# Mutating an antibody Fv against an Anaerotruncus ferredoxin domain

The starting design is an antibody Fv whose light chain lies along a strand and a neighbouring helix of the target, while its heavy chain rests against nearby loops. The target is a (2Fe-2S) ferredoxin domain-containing protein from Anaerotruncus, possibly just one domain of it. All structures and binding effects here are computed, not measured.

Target: MKVLICIGSACHVNGSYRVRERFAELVRQNHLEDRVQLGSSICLGHCDQGVSIQVDGRLITGVTPENAESVFENHILKEAG

Starting design: VH: DVQLQESGPSLVKPSQTLSLTCSVTGDSITRNYWSWIRKFPGNRLEYMGYVSYNGGTEYNPSLKSRISITRDTSKNQYYLDLNSVTTEDTATYYCANGDLQYWGQGTLVTVSA VL: DIVLTQSPATLSVTPGNSVSLSCRASQSIFSDLHWYQQKSHESPRLLIKFANERLSGIPSRFSGSGSGTDFTLSINSVETEDFGMYFCQQSDEIIFTFGGGTKLEIK

The predicted pose of the binder on its target:
Amino acid sequence: MKVLICIGSACHVNGSYRVRERFAELVRQNHLEDRVQLGSSICLGHCDQGVSIQVDGRLITGVTPENAESVFENHILKEAG
Amino acid sequence: DVQLQESGPSLVKPSQTLSLTCSVTGDSITRNYWSWIRKFPGNRLEYMGYVSYNGGTEYNPSLKSRISITRDTSKNQYYLDLNSVTTEDTATYYCANGDLQYWGQGTLVTVSA
Amino acid sequence: DIVLTQSPATLSVTPGNSVSLSCRASQSIFSDLHWYQQKSHESPRLLIKFANERLSGIPSRFSGSGSGTDFTLSINSVETEDFGMYFCQQSDEIIFTFGGGTKLEIK
């Protein structure tokens, strides 16, 4: 499973590096290092309402540091687990 | 199929402004990030900065006081201005898209008296 | 600044043999490492993105591996067209940085 987090300037002001850090922590806590590949992309689009991410190419928008755990549980943990 | 092409002078005198144009075809510059990269003699590559789809910019701190990247969406072009050049700015200059997949052919700019 | 250290600086190989090129990052960059080939008088050509994803049209003899800080580009059965410079580049942080390159040359 490949999870890309947008790090372009628009996503940066919405906390993209904090979202990435939180996802890295959750991957470790759930022992998913062998099944989830985290990465970053400069342009995923749709950063005006939060951080954009892709999970195996599927776009998810509106991610924030505050909802990152819920997004991870619903879109990453369920599919990886 | 995205294509990029650099244009501008090949020789610039010290203390002048180096100005280059990148012409983009096959995509709108309002949809991606657009970068400038340079390659020095000796094969060292340096990322210079970008202009984003909404006009925002990010510059390499080593160049921040001298660099400007702008765009003209009606011409589908973006530009590099590098002020106060020295011989150390002699390099091949490339334009590229945001993820550095599509590159122009490069243009050698020599800074010499 | 994320420093990328490539080794060796020069690699001499007889066509038909296999080689591995190393790129080491000064801090973890997850899988945000990309490999480029640049031949004389050409622009860089992206070969591998995100450590191991070969781009369409890149020969299968090229493969990438690694994560975190240690990354490898492998070329199985080198062909004469493969000689040139190889660069790694990180996208973990803006501003992007490049490795110093490995020159692949005929022995």

Residues are numbered sequentially along each chain, without an antibody numbering scheme. Light-chain S31 and D32 meet the target strand running from Q37 to S41, while F50 and E53 reach the target's L4 and K2. Light-chain F30 and D92 contact R20 on the target helix. The target's I42 is surrounded by light-chain I94 and F96 and heavy-chain Y33 and Y50.

Each round is compared with the baseline, the best design so far.

## Round 1: light-chain D32H and E53Y

Light-chain D32, in CDR-L1, hydrogen bonds to both the backbone and side chain of the target's S40. E53, in CDR-L2, forms a salt bridge with the target's K2. With D32H and E53Y together, the Fv is predicted to bind far more loosely, and the baseline stays.

The variant has no reliable pose, so its contacts are unknown. Swapping two acids for rings plausibly disrupts both polar anchors, but their effects cannot be separated.

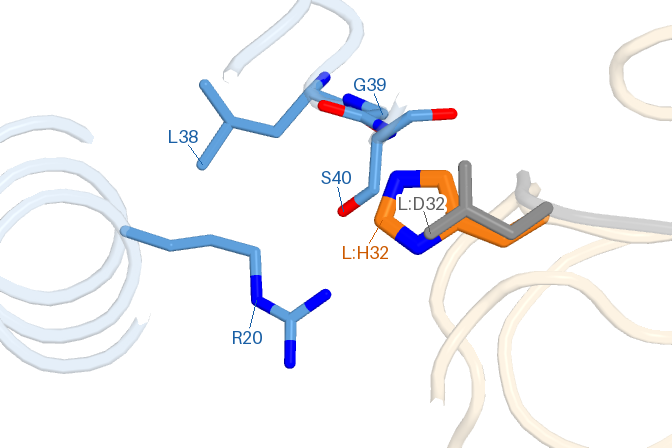
Light-chain D32H, laid onto the earlier pose near target R20, L38, G39 and S40, with the old side chain gray, the new one orange and the target blue. Only one of the repeated predictions is pictured each time, with dashes for its possible hydrogen bonds; the text counts only contacts that most of the models share.

## Round 2: light-chain F30L and S91N

Light-chain F30, in CDR-L1, rests against the target's R20, A24 and L38, while S91, in CDR-L3, only grazes I7 and S40. The prediction is that F30L and S91N strengthen binding, and both enter the baseline.

L30 keeps only the R20 contact, while N91 hydrogen bonds to the target's S40 backbone. Elsewhere, heavy-chain D99 gains hydrogen bonds to the target's S41 and I42, and light-chain F50 settles against S40. Asparagine's longer reach may help secure the strand, though this round cannot divide the credit.

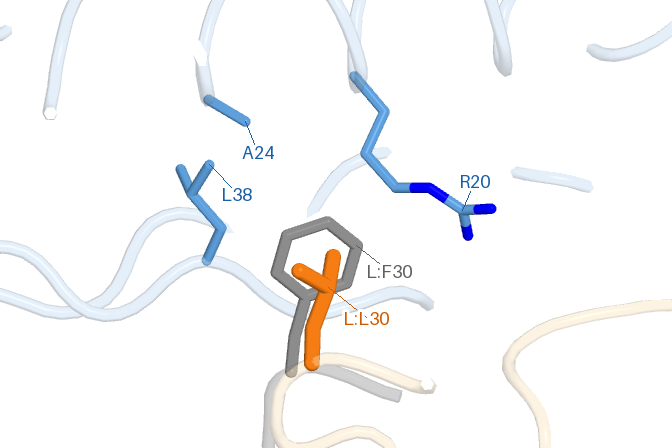
Light-chain F30L beside target R20, A24 and L38.

## Round 3: light-chain N52L

Light-chain N52, in CDR-L2, brushes the target's K2 and Q37. Computed affinity with N52L is about level with the baseline, so it is not kept.

Leucine just skims Q37. This position probably sits too far out for a greasy side chain to bury much surface.

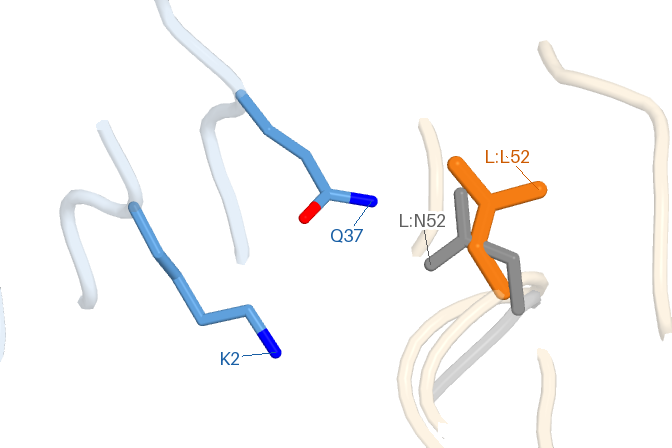
Light-chain N52L beside target K2 and Q37.

## Round 4: heavy-chain Y33L

Heavy-chain Y33, in CDR-H1, covers the target's G8, I42 and C43 and hydrogen bonds to the S9 backbone. The Y33L variant is modelled to bind about as tightly as the baseline, which stands.

Leucine retains I42 and C43 but loses G8 and S9, and heavy-chain D99 loses its bond to the I42 backbone. The retained packing may matter more than those hydrogen bonds.

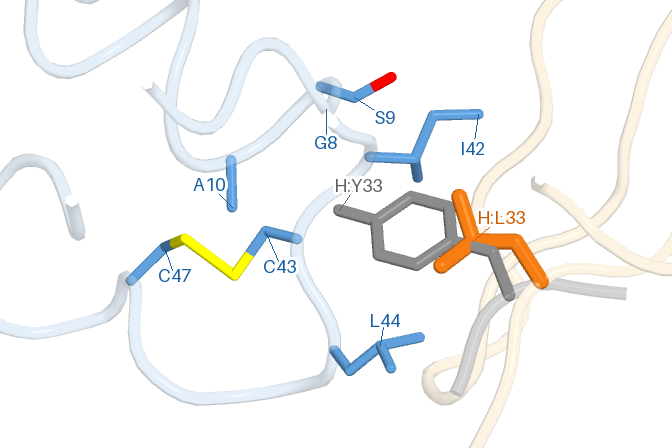
Heavy-chain Y33L among target G8, S9, I42 and C43.

## Round 5: light-chain S31R

Light-chain S31, in CDR-L1, touches and hydrogen bonds to the target's Q37. S31R is expected to leave binding about the same and is set aside.

Arginine lies against Q37 without the hydrogen bond. That bond seems to be worth little, and the new charge finds no acidic partner.

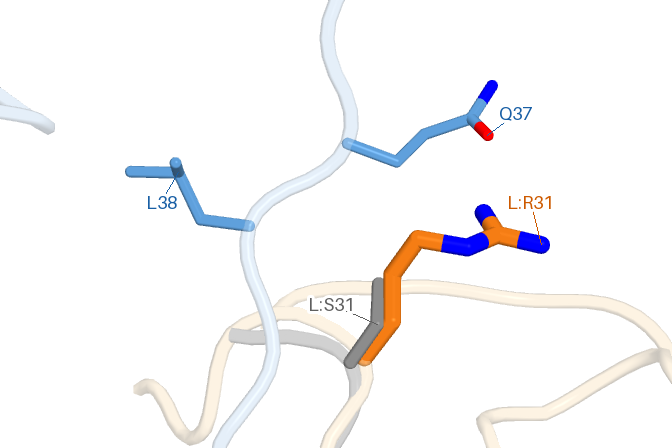
Light-chain S31R beside target Q37 and L38.

## Round 6: heavy-chain Y33H

Y33H puts a smaller, more polar ring in place of the heavy-chain tyrosine that spans the target's G8, S9, I42 and C43. Predicted affinity hardly moves, and tyrosine stays.

Histidine packs against I42 and C43 and hydrogen bonds to the I42 backbone instead of S9. Heavy-chain N32 also picks up C43. This looks like an even trade.

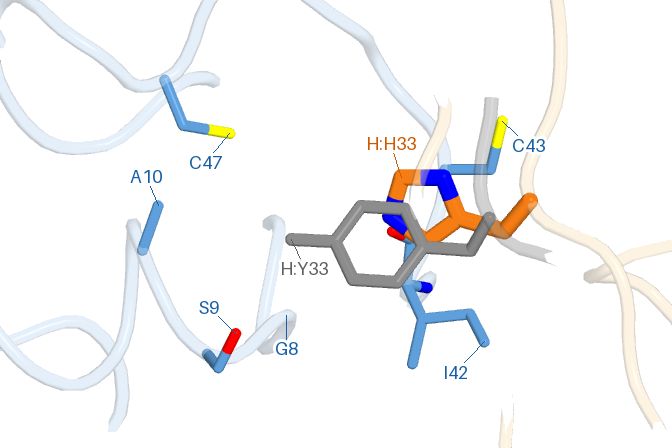
Heavy-chain Y33H among target G8, S9, I42 and C43.

## Round 7: heavy-chain Y33H and light-chain D32N

The same replacement of heavy-chain Y33, over the target's loops, now comes with D32N, at the light-chain aspartate that holds the target's G39 and S40. The result is a looser predicted binder, and neither mutation is kept.

H33 behaves as before, and N32 preserves the aspartate's packing and hydrogen bonds, so the contacts do not explain the decline. Since Y33H alone is neutral, suspicion falls on D32N. Its lost negative charge may matter with the target's R20 nearby.

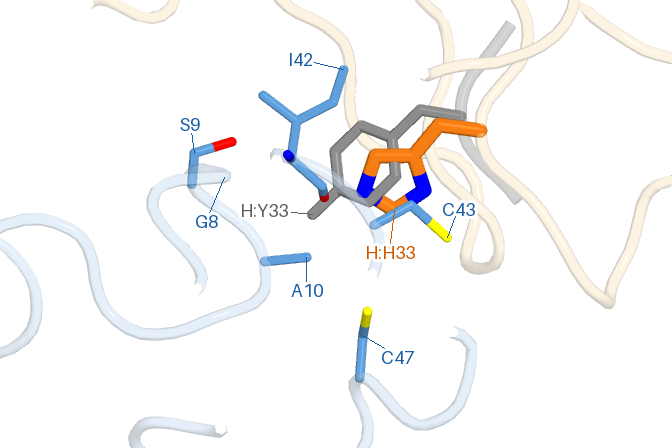
Heavy-chain Y33H near target S9, I42, C43 and C47.

## Round 8: heavy-chain R31I

Heavy-chain R31, in CDR-H1, makes only glancing contact with the target's C43. The model suggests that R31I leaves binding roughly unchanged, so the baseline holds.

Isoleucine has no lasting contact with the target. Neither side chain appears to contribute much from this outlying spot.

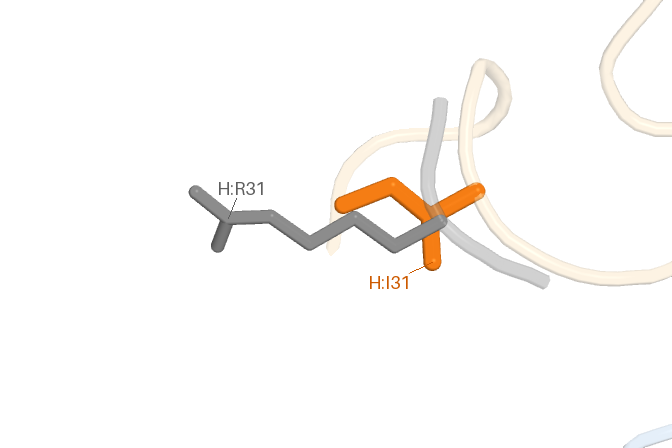
Heavy-chain R31I, with no target residue close enough to be drawn.

## Round 9: light-chain S31L

S31L tries a hydrophobic residue where light-chain serine hydrogen bonds to the target's Q37. Computed affinity stays close to the baseline, and serine remains.

Like arginine, leucine rests on Q37 without the bond. Three very different side chains perform alike, suggesting a permissive position.

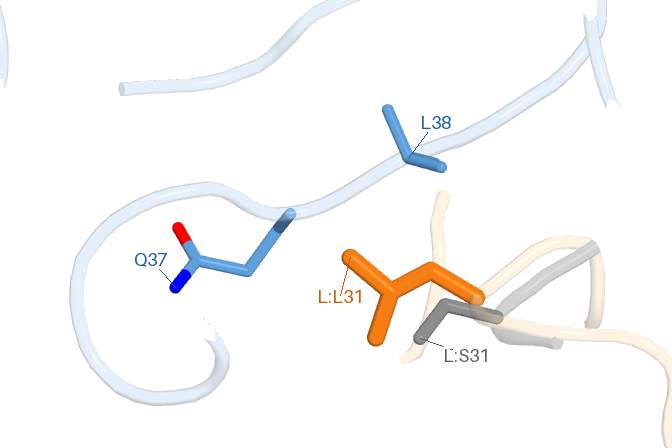
Light-chain S31L beside target Q37 and L38.

## Round 10: light-chain D92N

Light-chain D92, in CDR-L3, holds the target's R20 through a salt bridge and a hydrogen bond from its own backbone. The D92N variant is predicted to bind more tightly and becomes the baseline.

Asparagine keeps the backbone bond and replaces the salt bridge with a neutral hydrogen bond. The contacts alone do not explain the gain. An amide may be cheaper to remove from water, or may ease repulsion with nearby light-chain D32.

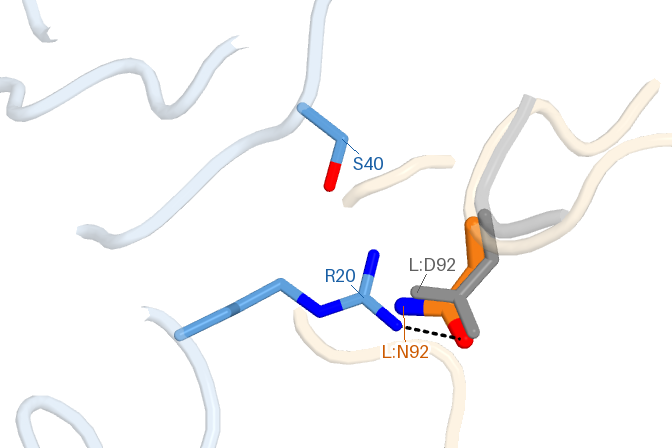
Light-chain D92N beside target R20 and S40.

## Round 11: light-chain F50W

Light-chain F50, in CDR-L2, now packs against the target's K2, L4, G39 and S40, and its backbone hydrogen bonds to Q37. F50W is expected to strengthen binding and is carried forward.

Tryptophan touches fewer residues, keeping L4 and the Q37 bond, but adds a hydrogen bond to the S40 backbone. Light-chain S31 also gains a backbone-to-backbone bond with the target's L38. The indole NH, a donor that phenylalanine lacks, likely helps fasten the strand.

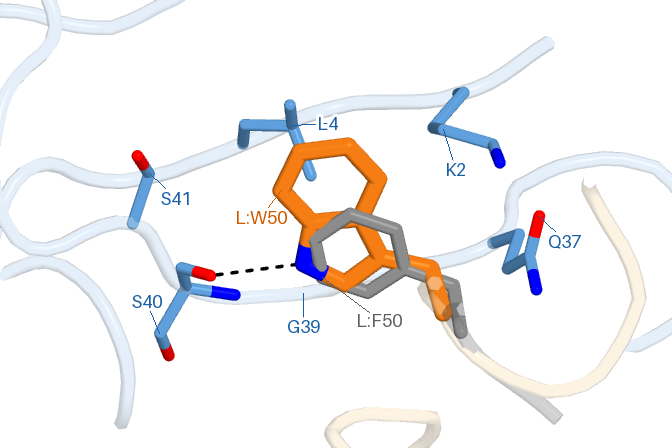
Light-chain F50W among target K2, L4, Q37, G39 and S40.

## Round 12: heavy-chain Y33N

Y33N removes the heavy-chain ring that lies over the target's G8, I42 and C43 and bonds to S9. Modelled affinity is much the same, and the baseline is unchanged.

Asparagine touches I42 and hydrogen bonds to the C43 backbone. Heavy-chain Y53 gains the target's L44 and G45, and heavy-chain E58 takes over from Y50 in bonding to the S9 backbone. Light-chain I94 loses a backbone bond to the target's Y17. These shifts seem to cancel, and contact with I42 is what all four residues at position 33 share.

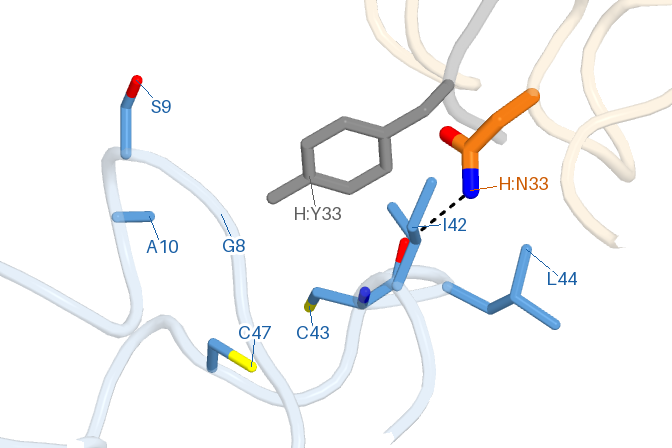
Heavy-chain Y33N among target S9, I42, C43 and L44.

## Round 13: heavy-chain Y50L

Heavy-chain Y50, in CDR-H2, leans on the target's S9 and I42 and hydrogen bonds to the S9 backbone. With Y50L, the Fv is predicted to bind about as well as the baseline, which is retained.

Leucine only brushes I42. Losing so much contact at no clear cost suggests that this tyrosine plays a supporting role.

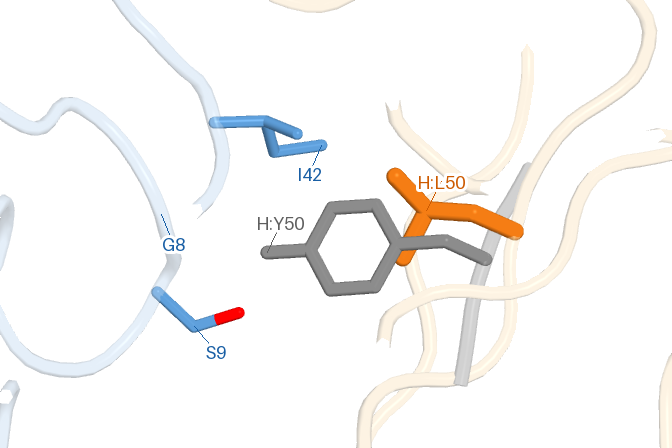
Heavy-chain Y50L beside target G8, S9 and I42.

## Round 14: heavy-chain Y53L and light-chain L30G

Heavy-chain Y53, in CDR-H2, rests on the target's C47, and light-chain L30 now contacts both R20 and L38. The prediction is that Y53L with L30G weakens binding, and both are dropped.

L53 merely grazes C43, and G30 loses steady contact altogether. Light-chain W50 gains the target's K2, but S31 loses its backbone bond to L38, and D32 loses G39. Glycine may loosen CDR-L1 along the strand, although the lost C47 contact could also be responsible.

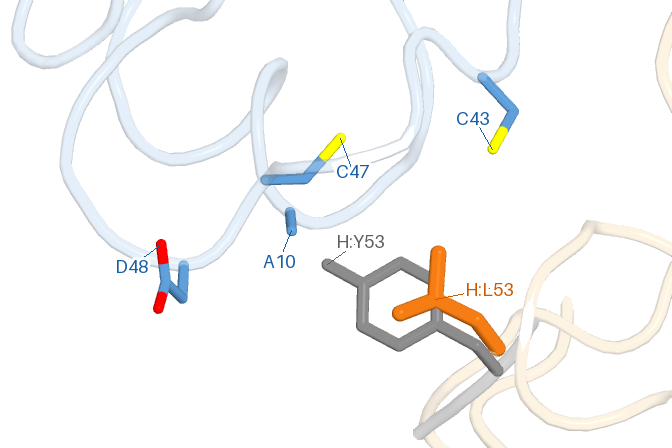
Heavy-chain Y53L near target A10, C43, C47 and D48.

## Round 15: light-chain L30F

L30F restores the original phenylalanine where light-chain leucine meets the target's R20 and L38. Computed affinity is about even with the baseline, so leucine stays.

Phenylalanine keeps both contacts and regains A24, to no evident benefit. This hints that S91N drove the gain in round 2, though the surrounding design has changed since then.

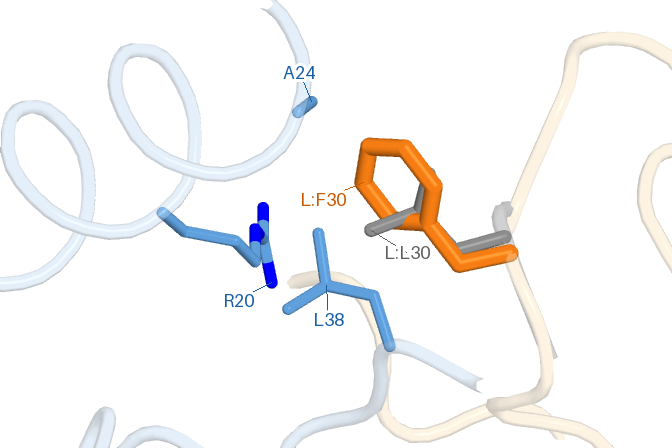
Light-chain L30F beside target R20, A24 and L38.

## The final design

The best design is the round 11 baseline, carrying light-chain F30L, S91N, D92N and F50W. It is predicted to bind far better than the start, with a confidently modelled interface.

Final design: VH: DVQLQESGPSLVKPSQTLSLTCSVTGDSITRNYWSWIRKFPGNRLEYMGYVSYNGGTEYNPSLKSRISITRDTSKNQYYLDLNSVTTEDTATYYCANGDLQYWGQGTLVTVSA VL: DIVLTQSPATLSVTPGNSVSLSCRASQSILSDLHWYQQKSHESPRLLIKWANERLSGIPSRFSGSGSGTDFTLSINSVETEDFGMYFCQQNNEIIFTFGGGTKLEIK

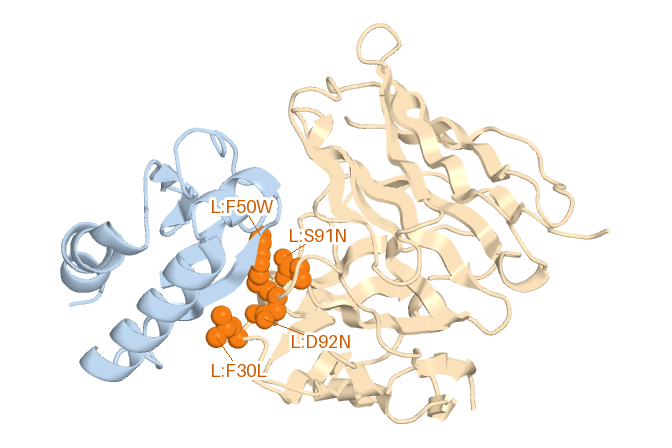
The final complex, with the target pale blue, the binder pale orange and the side chains that differ from the start as orange spheres.

## What this target wants from a binder

The predictions favor a light chain that hydrogen bonds to the target's Q37–S41 strand, above all at S40. Light-chain D32, W50 and N91 all bond to that residue's backbone, pointing to an acid at 32, an aromatic donor at 50 and an amide at 91.

At the target's R20, they favor neutral asparagine at light-chain 92, with D32 supplying the salt bridge in the final model. Leucine or phenylalanine serves at light-chain 30. The model also retains light-chain E53 against the target's K2, hydrophobic light-chain I94 and F96 against I42, and heavy-chain D99 against S41, though none is tested alone.

Heavy-chain 31, 33 and 50 and light-chain 31 and 52 tolerate the substitutions tried without predicted gain. The changes to avoid are replacing the light-chain D32 acid and trimming light-chain 30 and heavy-chain 53 together, bearing in mind that both warnings come from paired mutations.